Client: My target is the NADPH-dependent 7-cyano-7-deazaguanine reductase of Chlorobium luteolum: MKQEILEVFDNTYPDRDYTIEIVNPEFTSVCPKTGLPDFGTITVSYIPDKTCIELKSLKYYFLEFRNAGIFYENVTNRILDDLVAVSSPRSMTVRTEWKARGGITETVTVSHNASA

The starting design is an antibody Fv: VH: EVQLLESGGGLVQPGGSLRLSCAASGFTFSDDYLSWVRQAPGKGLEWVSSIIWYEDPTYYADSVKGRFTISRDNSKNTLYLQMNSLRAEDTAVYYCARLGEDDDDDPDGKYVWGQGTTVTVSS VL: QAVLTQPASLSASPGASASLTCTLRSGIDVDWYNIYWYQQKPGSPPQYLLRYYSDSIKQQGSGVPSRFSGSKDASANAGILLISGLQSEDEADYYCMILYDFKWVFGGGTKLTVL

Backbone model:
């Protein structure tokens, strides 16, 4: 599965909360309904715990979706689940913004907070 | 009635150039995935090039990259393929083809192919 | 290593069924793809038949008889075109296609003979 591509490195400042924001404006996947490419922007915003997400591996992780037939809602949730599984962040939000055909746009937001 | 009609094929010497055109009728280019596909005599289908509706990115088969250029002119409802530095192995029937959005009233319009235009590269 | 593999030929009798396979290369999971199917008769351009993503997400070309249907065999990593009640006019070349890395990738085609 695409999760194996993801790498992490140690957070050397675990004693303070800080927010990391990562933006990929060139995300693509395939619409299952139409069979045509979908184009979107992904924003990942998280507070790291013990590890940070390594950006080169994240780039390749996102590229693995360019051929995947997956709905907007499902890809957004899948990305959150995969990133949470590999990095165990204190909190994370994944937001996707899509340029829908016919002038309609869609944004999907999904969040994770580590249980208190 | 949705149709694609190719033109511009012919006989050309190696190293020459041709420009193929694909005129659309019965629909207006908008959110389309447009491609050129060729078929050499007695061979299967080979994808050549595509242009995608979103910001018009272009893609090419390795065998034609750097020699062929796909473009479209929405005001003329026409897709083009500029072919330079032609080789004998470029000899084929060239089809223009569309993948568009689903239309329950006319699903065939989404997946239409032209009749093809023949390119022969020979000394 | 070809992205899509189709058998070169297949024969079946009138009235029988033919199952045409389109196998994806290892590492490319059929579950993620719409599989497009085209028919081509001699001297003619390819004609769209259908595409199949899942039983709930599929599309049949206008005028394509219901005896043509698509499916997937996940254990074989393959798309399937099933033609039931074969007729002599079904004799043709059949191509599968997927969108892969923004490219149209065709299989090598299967020549179906109806005898």
């Amino acid at each position: 599965m695409k999760q194996e591509i993801l790498e992490v490195f140690d957070n050397t400042y675990p004693d303070r909360d800080y927010t990391i924001e990562i933006v990929n404006p060139e995300f693509t996947s395939v619409c299952p309904k139409t069979g045509l490419p979908d184009f979107g922007t992904i924003t990942v915003s998280y507070i790291p715990d013990k590890t940070c997400i390594e950006l080169k591996s994240l780039k390749y992780y996102f590229l693995e979706f360019r051929n995947a037939g997956i709905f907007y809602e499902n890809v957004t949730n899948r990305i959150l689940d995969d990133l949470v599984a590999v990095s165990s962040p204190r909190s994370m939000t994944v937001r996707t913004e899509w340029k829908a055909r016919g002038g309609i746009t869609e944004t999907v937001t999904v969040s994770h907070n580590a249980s208190a | 009635e949705v149709q694609l009609l190719e033109s511009g094929g012919g006989l050309v010497q190696p190293g020459g150039s041709l420009r193929l055109s694909c005129a659309a009728s019965g629909f207006t280019f908008s959110d389309d995935y447009l491609s050129w596909v060729r078929q050499a005599p007695g061979k299967g289908l080979e994808w050549v090039s595509s242009i995608i509706w979103y910001e018009d990115p272009t893609y090419y088969a390795d065998s034609v990259k750097g020699r062929f250029t796909i473009s479209r002119d929405n005001s003329k409802n026409t897709l083009y393929l500029q072919m330079n530095s032609l080789r004998a192995e470029d000899t084929a029937v060239y089809y223009c083809a569309r993948l568009g959005e689903d239309d329950d009233d006319d699903p065939d319009g989404k997946y239409v192919w032209g009749q093809g235009t023949t390119v022969t590269v020979s000394s | 290593q070809a992205v899509l593999t189709q058998p070169a030929s297949l024969s079946a009798s009138p009235g029988a069924s033919a199952s045409l396979t389109c196998t994806l290369r290892s590492g490319i999971d059929v579950d993620w793809y719409n599989i497009y199917w085209y028919q081509q008769k001699p001297g003619s351009p390819p004609q769209y038949l259908l595409r199949y993503y899942s039983d709930s997400i599929k599309q049949q070309g206008s005028g394509v008889p219901s005896r043509f249907s698509g499916s997937k065999d996940a254990s074989a990593n393959a798309g399937i075109l099933l033609i039931s009640g074969l007729q002599s006019e079904d004799e043709a070349d059949y191509y599968c296609m997927i969108l892969y890395d923004f490219k149209w990738v065709f299989g090598g085609g299967t020549k179906l003979t109806v005898l």

How does it sit on the target?

Consultant: The structures and binding changes here are all computed predictions, with nothing measured at the bench. HC and LC mark the antibody's heavy and light chains, each numbered sequentially.

The light chain covers two target loops. LC N34, R51, Y53 and I57 gather around target P32 to T34, while LC W32, Y33, Y100 and D101 follow target N67 to I70. Nearby, HC Y33, I52 and Y54 join LC F102 over a hydrophobic strand patch formed by target L36, P37 and F39. HC D31, W53 and E101 meet target R101, the glutamate through a salt bridge. Each candidate is built on, and compared with, the best design so far, which I call the template.

Client: What does LC N34L do?

Consultant: It ranks slightly higher and becomes the template. This CDR-L1 asparagine hydrogen-bonds to the backbone of target P32, whereas leucine rests against target T34 and G35. Nonpolar contact may suit this spot a little better, since a polar group must shed water to make its bond.

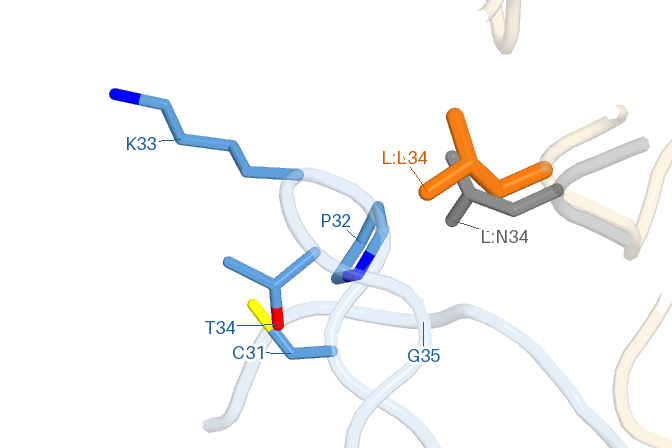
LC N34L beside target C31 to G35, with the old side chain gray, the new one orange and target residues blue. Here and below, any dashes link polar atoms that lie close in one sampled model; a bond that most other predictions lack is treated as absent in the text.

Client: How about HC Y54D+E101G?

Consultant: The pair is predicted to be tolerated, without gain, so the template stays. In CDR-H2, aspartate gives up the tyrosine's contacts with target F39 and K99. In CDR-H3, glycine loses the salt bridge to target R101. Neighbors may compensate: HC D102 reaches target R101 and G102, and HC D104 pairs with target K33.

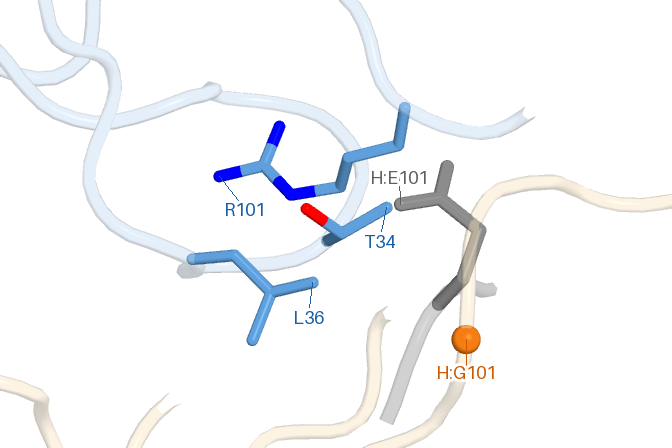
HC E101G with target T34, L36 and R101.

Client: And HC Y54D alone?

Consultant: Predicted binding is about the same, and the swap is not kept. Again the position leaves target F39 and K99, and HC D31 and W53 lose touch with target R101. HC P57 now meets target F39, which may offset some of the loss.

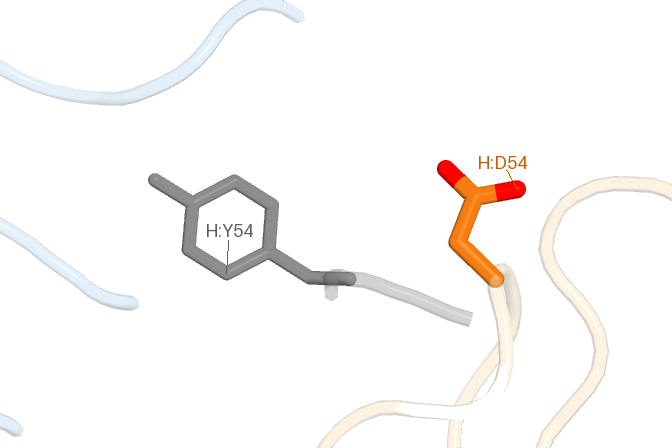
HC Y54D, with the old binder overlaid on the new pose and no target residue close enough to draw.

Client: What happens with LC I57E?

Consultant: It ranks level with the template, which stands. The CDR-L2 isoleucine lies against target P32, K33 and F71, and glutamate retains only F71. HC W53 meanwhile gains target F39 and A100. The isoleucine's broader coverage appears dispensable here.

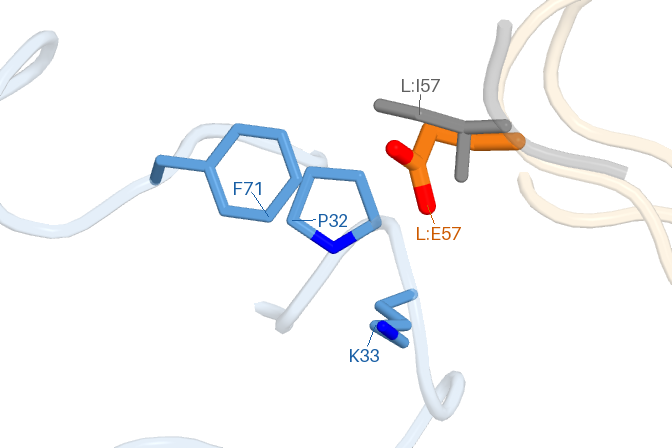
LC I57E with target P32, K33 and F71.

Client: What about HC D31S?

Consultant: It is computed to be neutral and is left behind. Serine in this CDR-H1 position still touches target R101 but lacks the aspartate's hydrogen bond to the target G102 backbone. Neither that bond nor the negative charge seems essential.

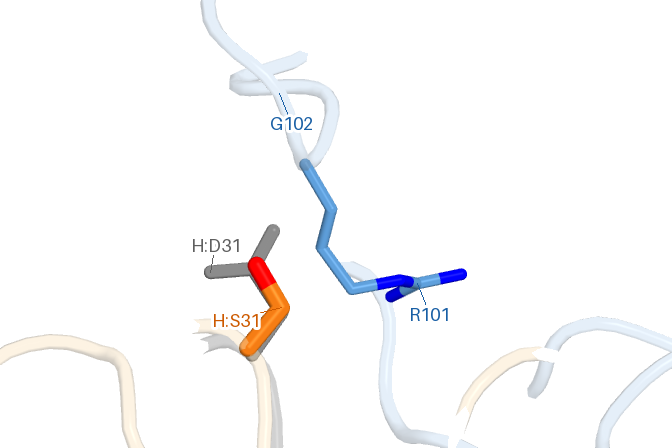
HC D31S beside target R101 and G102.

Client: And LC D101N?

Consultant: The ranking hardly moves, so the template holds. In CDR-L3, the salt bridge to target R66 becomes a hydrogen bond, and the bonds to target N67 persist. Asparagine has nearly the shape of aspartate, which probably lets it keep the same partners without the charge.

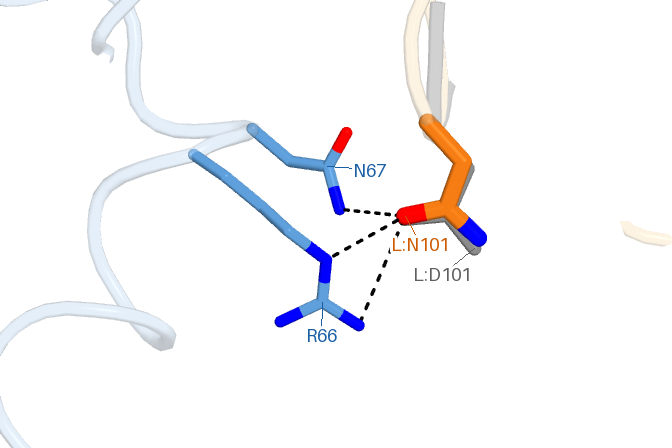
LC D101N with target R66 and N67.

Client: How does LC W32F fare?

Consultant: It is predicted to be severely damaging and is dropped. The CDR-L1 tryptophan lies against target A68 and I70, while its backbone hydrogen-bonds to that of target G69. With phenylalanine, the antibody cannot be placed reliably, so there are no new contacts to read. My inference is that the smaller ring cannot replace the broad indole in seating this loop.

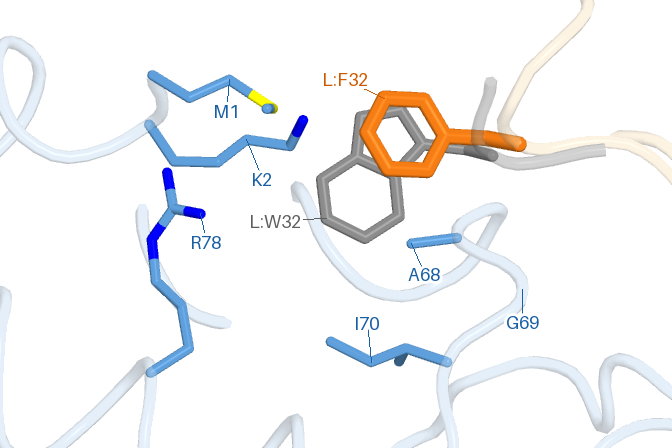
LC W32F with target M1, K2, A68, G69, I70 and R78.

Client: What about LC F102L?

Consultant: Predicted binding is probably weaker, and the phenylalanine stays. From CDR-L3, its ring spans target T28, P37 and F39, while leucine reaches only P37. HC E55 picks up target F39 and K99, but a wide, flat side chain may be the better cover for these strands.

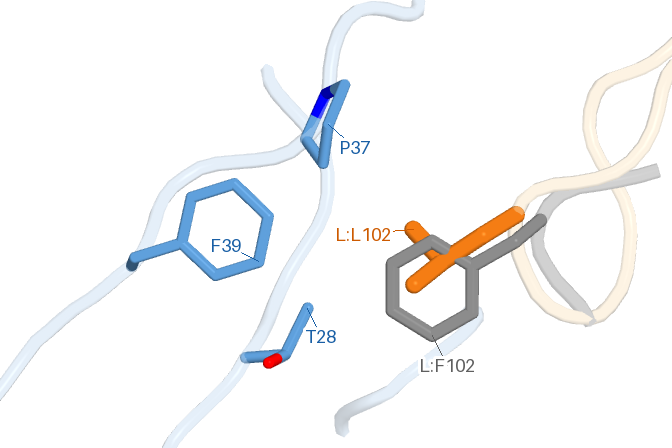
LC F102L against target T28, P37 and F39.

Client: What does HC D31N give?

Consultant: No real change is predicted, and it is not carried forward. Asparagine only grazes target L36 and G102, giving up the aspartate's contact with target R101 and its bond to G102. Together with the serine result, this suggests a permissive position.

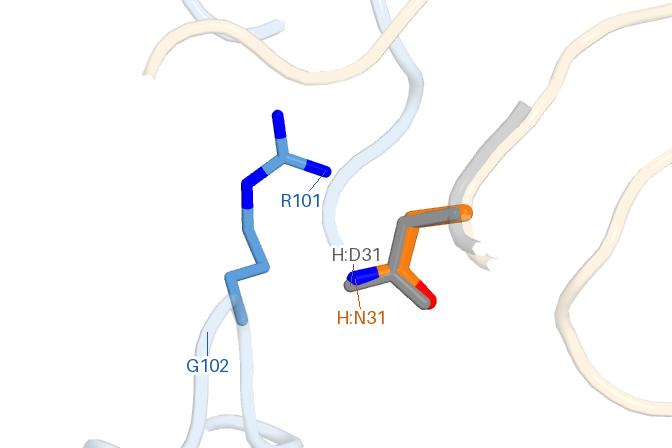
HC D31N near target R101 and G102.

Client: How about HC Y33I+D105W?

Consultant: This candidate is predicted to improve binding, and both swaps enter the template. Isoleucine in CDR-H1 touches target L36 and P37, just as tyrosine does. At HC 105, in CDR-H3, neither residue has a lasting contact with the target. An aliphatic side chain is a reasonable match for leucine and proline, but the contacts do not explain the gain, and neither swap can be credited alone.

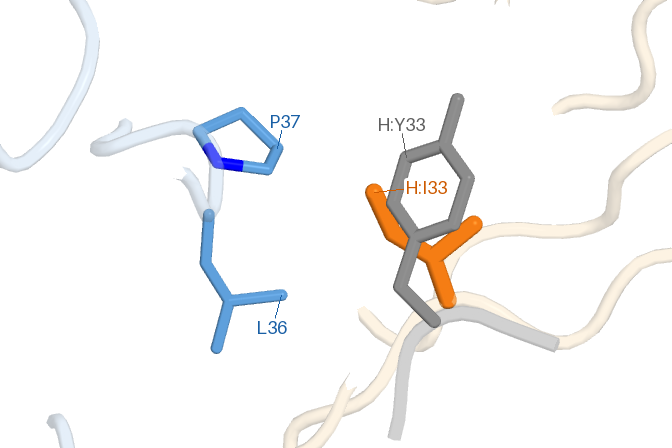
HC Y33I with target L36 and P37.

Client: And HC Y54V?

Consultant: It ranks lower, so tyrosine remains. Valine keeps target F39 but loses K99. That loss is not a sufficient explanation, because aspartate loses both and is tolerated on the earlier template. The changed background, or valine's branching near the backbone, might matter.

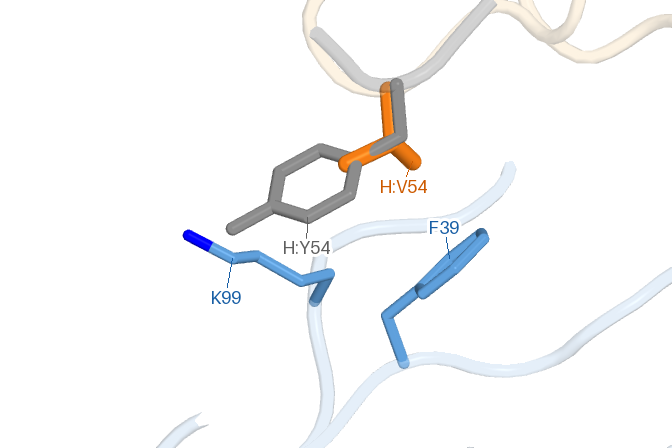
HC Y54V with target F39 and K99.

Client: What comes of HC L99W + LC F102T?

Consultant: The combination is computed to be highly unfavorable and is discarded. In the template, HC L99 in CDR-H3 touches target L36, and LC F102 covers target T28, P37 and F39. The candidate has no dependable binding arrangement. Tryptophan may crowd the patch, or threonine may leave it exposed, but their effects cannot be separated.

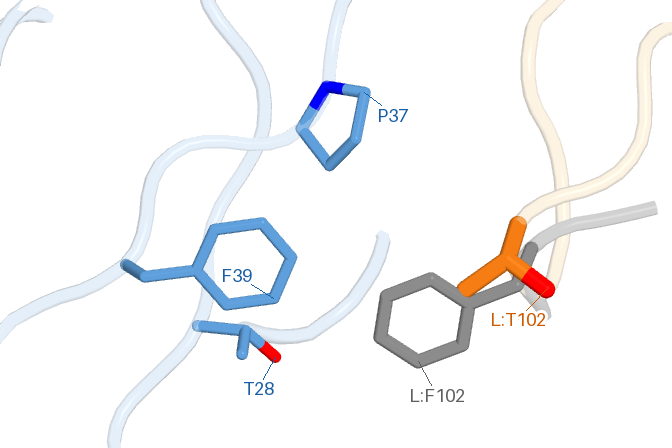
LC F102T with target T28, P37 and F39.

Client: What about LC W32Q?

Consultant: Predicted binding is far weaker, and the template is unchanged. Tryptophan here contacts target A68, I70 and R78, while glutamine yields no trustworthy pose. Since neither a smaller aromatic nor a polar amide substitutes, the indole's size and shape seem to be what count.

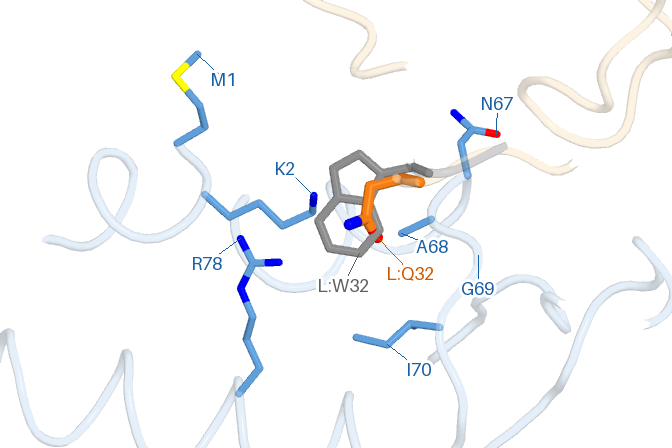
LC W32Q with target M1, K2, N67 to I70 and R78.

Client: How does LC Y36F+D101Y do?

Consultant: It is predicted to be tolerated but no better, so neither swap is kept. Without its hydroxyl, LC 36 trades a hydrogen bond to the target T34 backbone for contact with G35. Tyrosine at LC 101 loses the salt bridge, yet lies along target R66 and N67, hydrogen-bonds to R66 and keeps the backbone bond to N67. The new contacts may balance the lost ones.

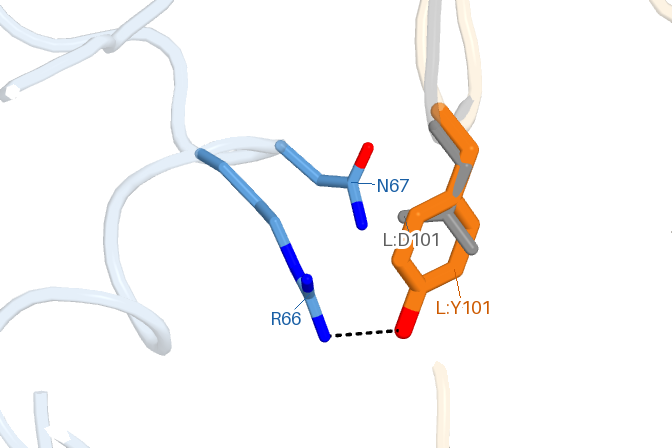
LC D101Y beside target R66 and N67.

Client: And LC L34H?

Consultant: That swap is predicted to impair binding, so leucine stays. Histidine exchanges contact with target T34 for P32 and G35, and hydrogen-bonds to the backbone of target C31 and P32. LC Y36 also loses its bond to target T34. Both histidine and asparagine bond to this loop and rank below leucine, which suggests a preference for a nonpolar side chain.

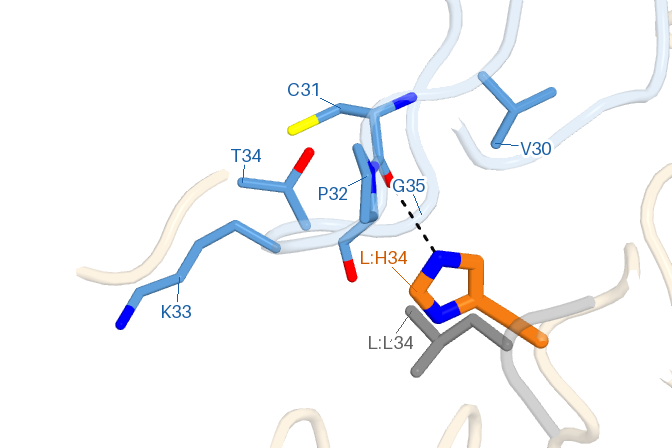
LC L34H alongside target V30 to G35.

Client: What does HC I33W do?

Consultant: It is computed to be unfavorable and is set aside. Tryptophan touches the same target L36 and P37, but elsewhere HC E101 loses its packing against target R101, and LC D101 its salt bridge to target R66. The extra bulk may nudge the antibody away from those partners.

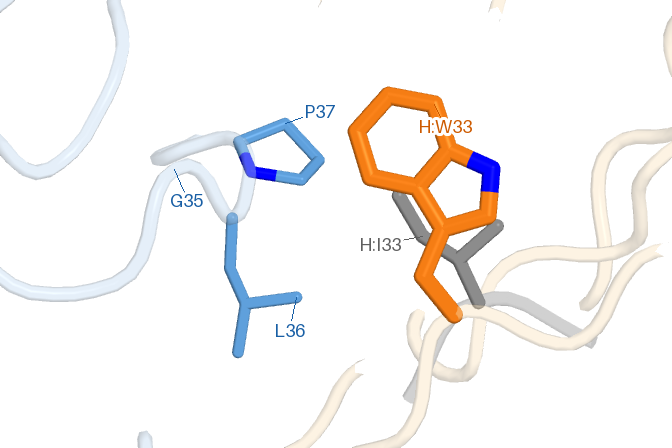
HC I33W with target G35, L36 and P37.

Client: What about LC Y53F?

Consultant: It is predicted to be advantageous and joins the template. The CDR-L2 ring still sits against target P32 and G69, but the hydrogen bond to the G69 backbone goes with the hydroxyl. Perhaps that bond does not repay the cost of taking the hydroxyl out of water.

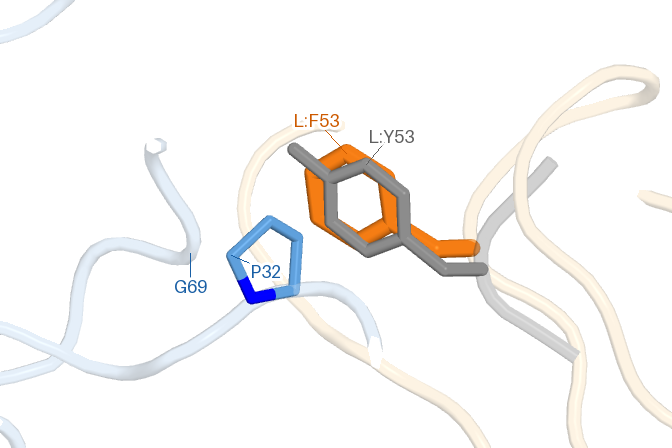
LC Y53F against target P32 and G69.

Client: How about HC L99E+E101Y?

Consultant: It ranks much lower and is not adopted. HC 99 only brushes target L36, before and after. Tyrosine at HC 101 replaces the salt bridge to target R101 with a hydrogen bond and contacts to target L36 and R101. The earlier glycine candidate loses that bridge without penalty, so placing a charge beside hydrophobic L36 is a plausible cause, though neither swap is isolated.

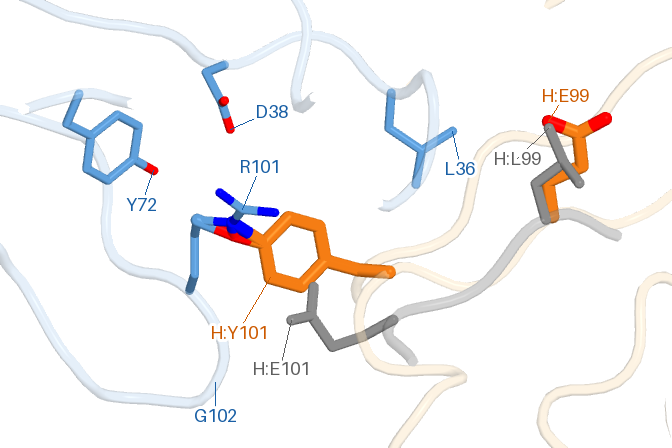
HC L99E+E101Y with target L36, D38, Y72, R101 and G102.

Client: And LC I28D?

Consultant: Predicted binding is stronger, and this becomes the template. Neither residue at this CDR-L1 position makes a sustained contact with the target. Elsewhere, HC L99 settles against target L36 and LC L99 gains target P37. An indirect effect on loop shape is possible, but the contacts do not establish the cause.

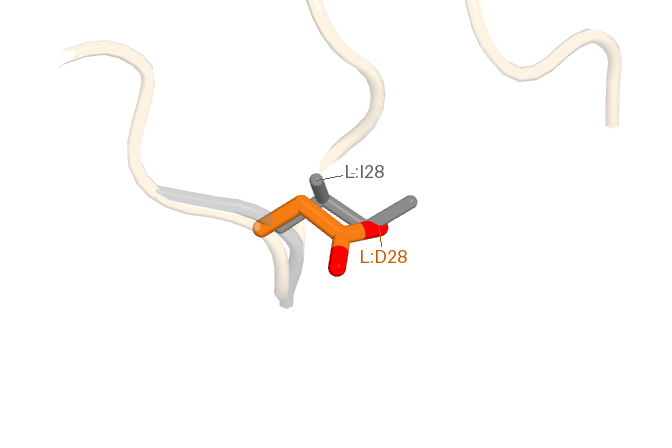
LC I28D, with no target residue near enough to be shown.

Client: Which design is best overall?

Consultant: The one carrying HC Y33I+D105W and LC I28D+N34L+Y53F. It ranks far higher than the start, and its interface is predicted with moderate confidence. Its sequence is: VH: EVQLLESGGGLVQPGGSLRLSCAASGFTFSDDILSWVRQAPGKGLEWVSSIIWYEDPTYYADSVKGRFTISRDNSKNTLYLQMNSLRAEDTAVYYCARLGEDDDWDPDGKYVWGQGTTVTVSS VL: QAVLTQPASLSASPGASASLTCTLRSGDDVDWYLIYWYQQKPGSPPQYLLRYFSDSIKQQGSGVPSRFSGSKDASANAGILLISGLQSEDEADYYCMILYDFKWVFGGGTKLTVL

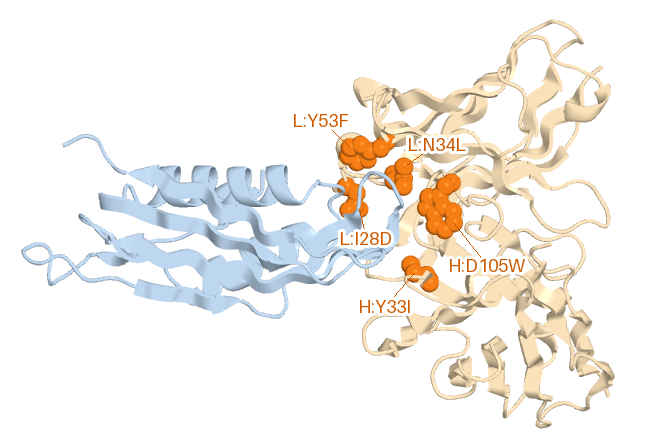
The whole final complex, with the target pale blue, the binder pale orange and side chains that differ from the start as orange spheres.

Client: So what does this target want from a binder?

Consultant: Most clearly, the predictions favor tryptophan at LC 32, against target A68 to I70. Around target P32 to G35 they favor nonpolar side chains, phenylalanine at LC 53 and, more mildly, leucine at LC 34, even at the cost of hydrogen bonds. Over target L36, P37 and F39 they favor fitted hydrophobic cover: probably phenylalanine at LC 102, and isoleucine over tryptophan at HC 33, with HC I52, W53, Y54 and L99 alongside. Aspartate at LC 28 is favored without direct contact, and tryptophan at HC 105 is supported only together with HC Y33I.

The acidic residues facing target R66 and R101 look more negotiable, since HC 31 and LC 101 accept neutral replacements. The predictions argue against phenylalanine or glutamine at LC 32, histidine at LC 34, valine at HC 54 and, less certainly, a smaller residue at LC 102. Bulk or charge at HC 99 is also suspect, although that evidence comes only from paired swaps.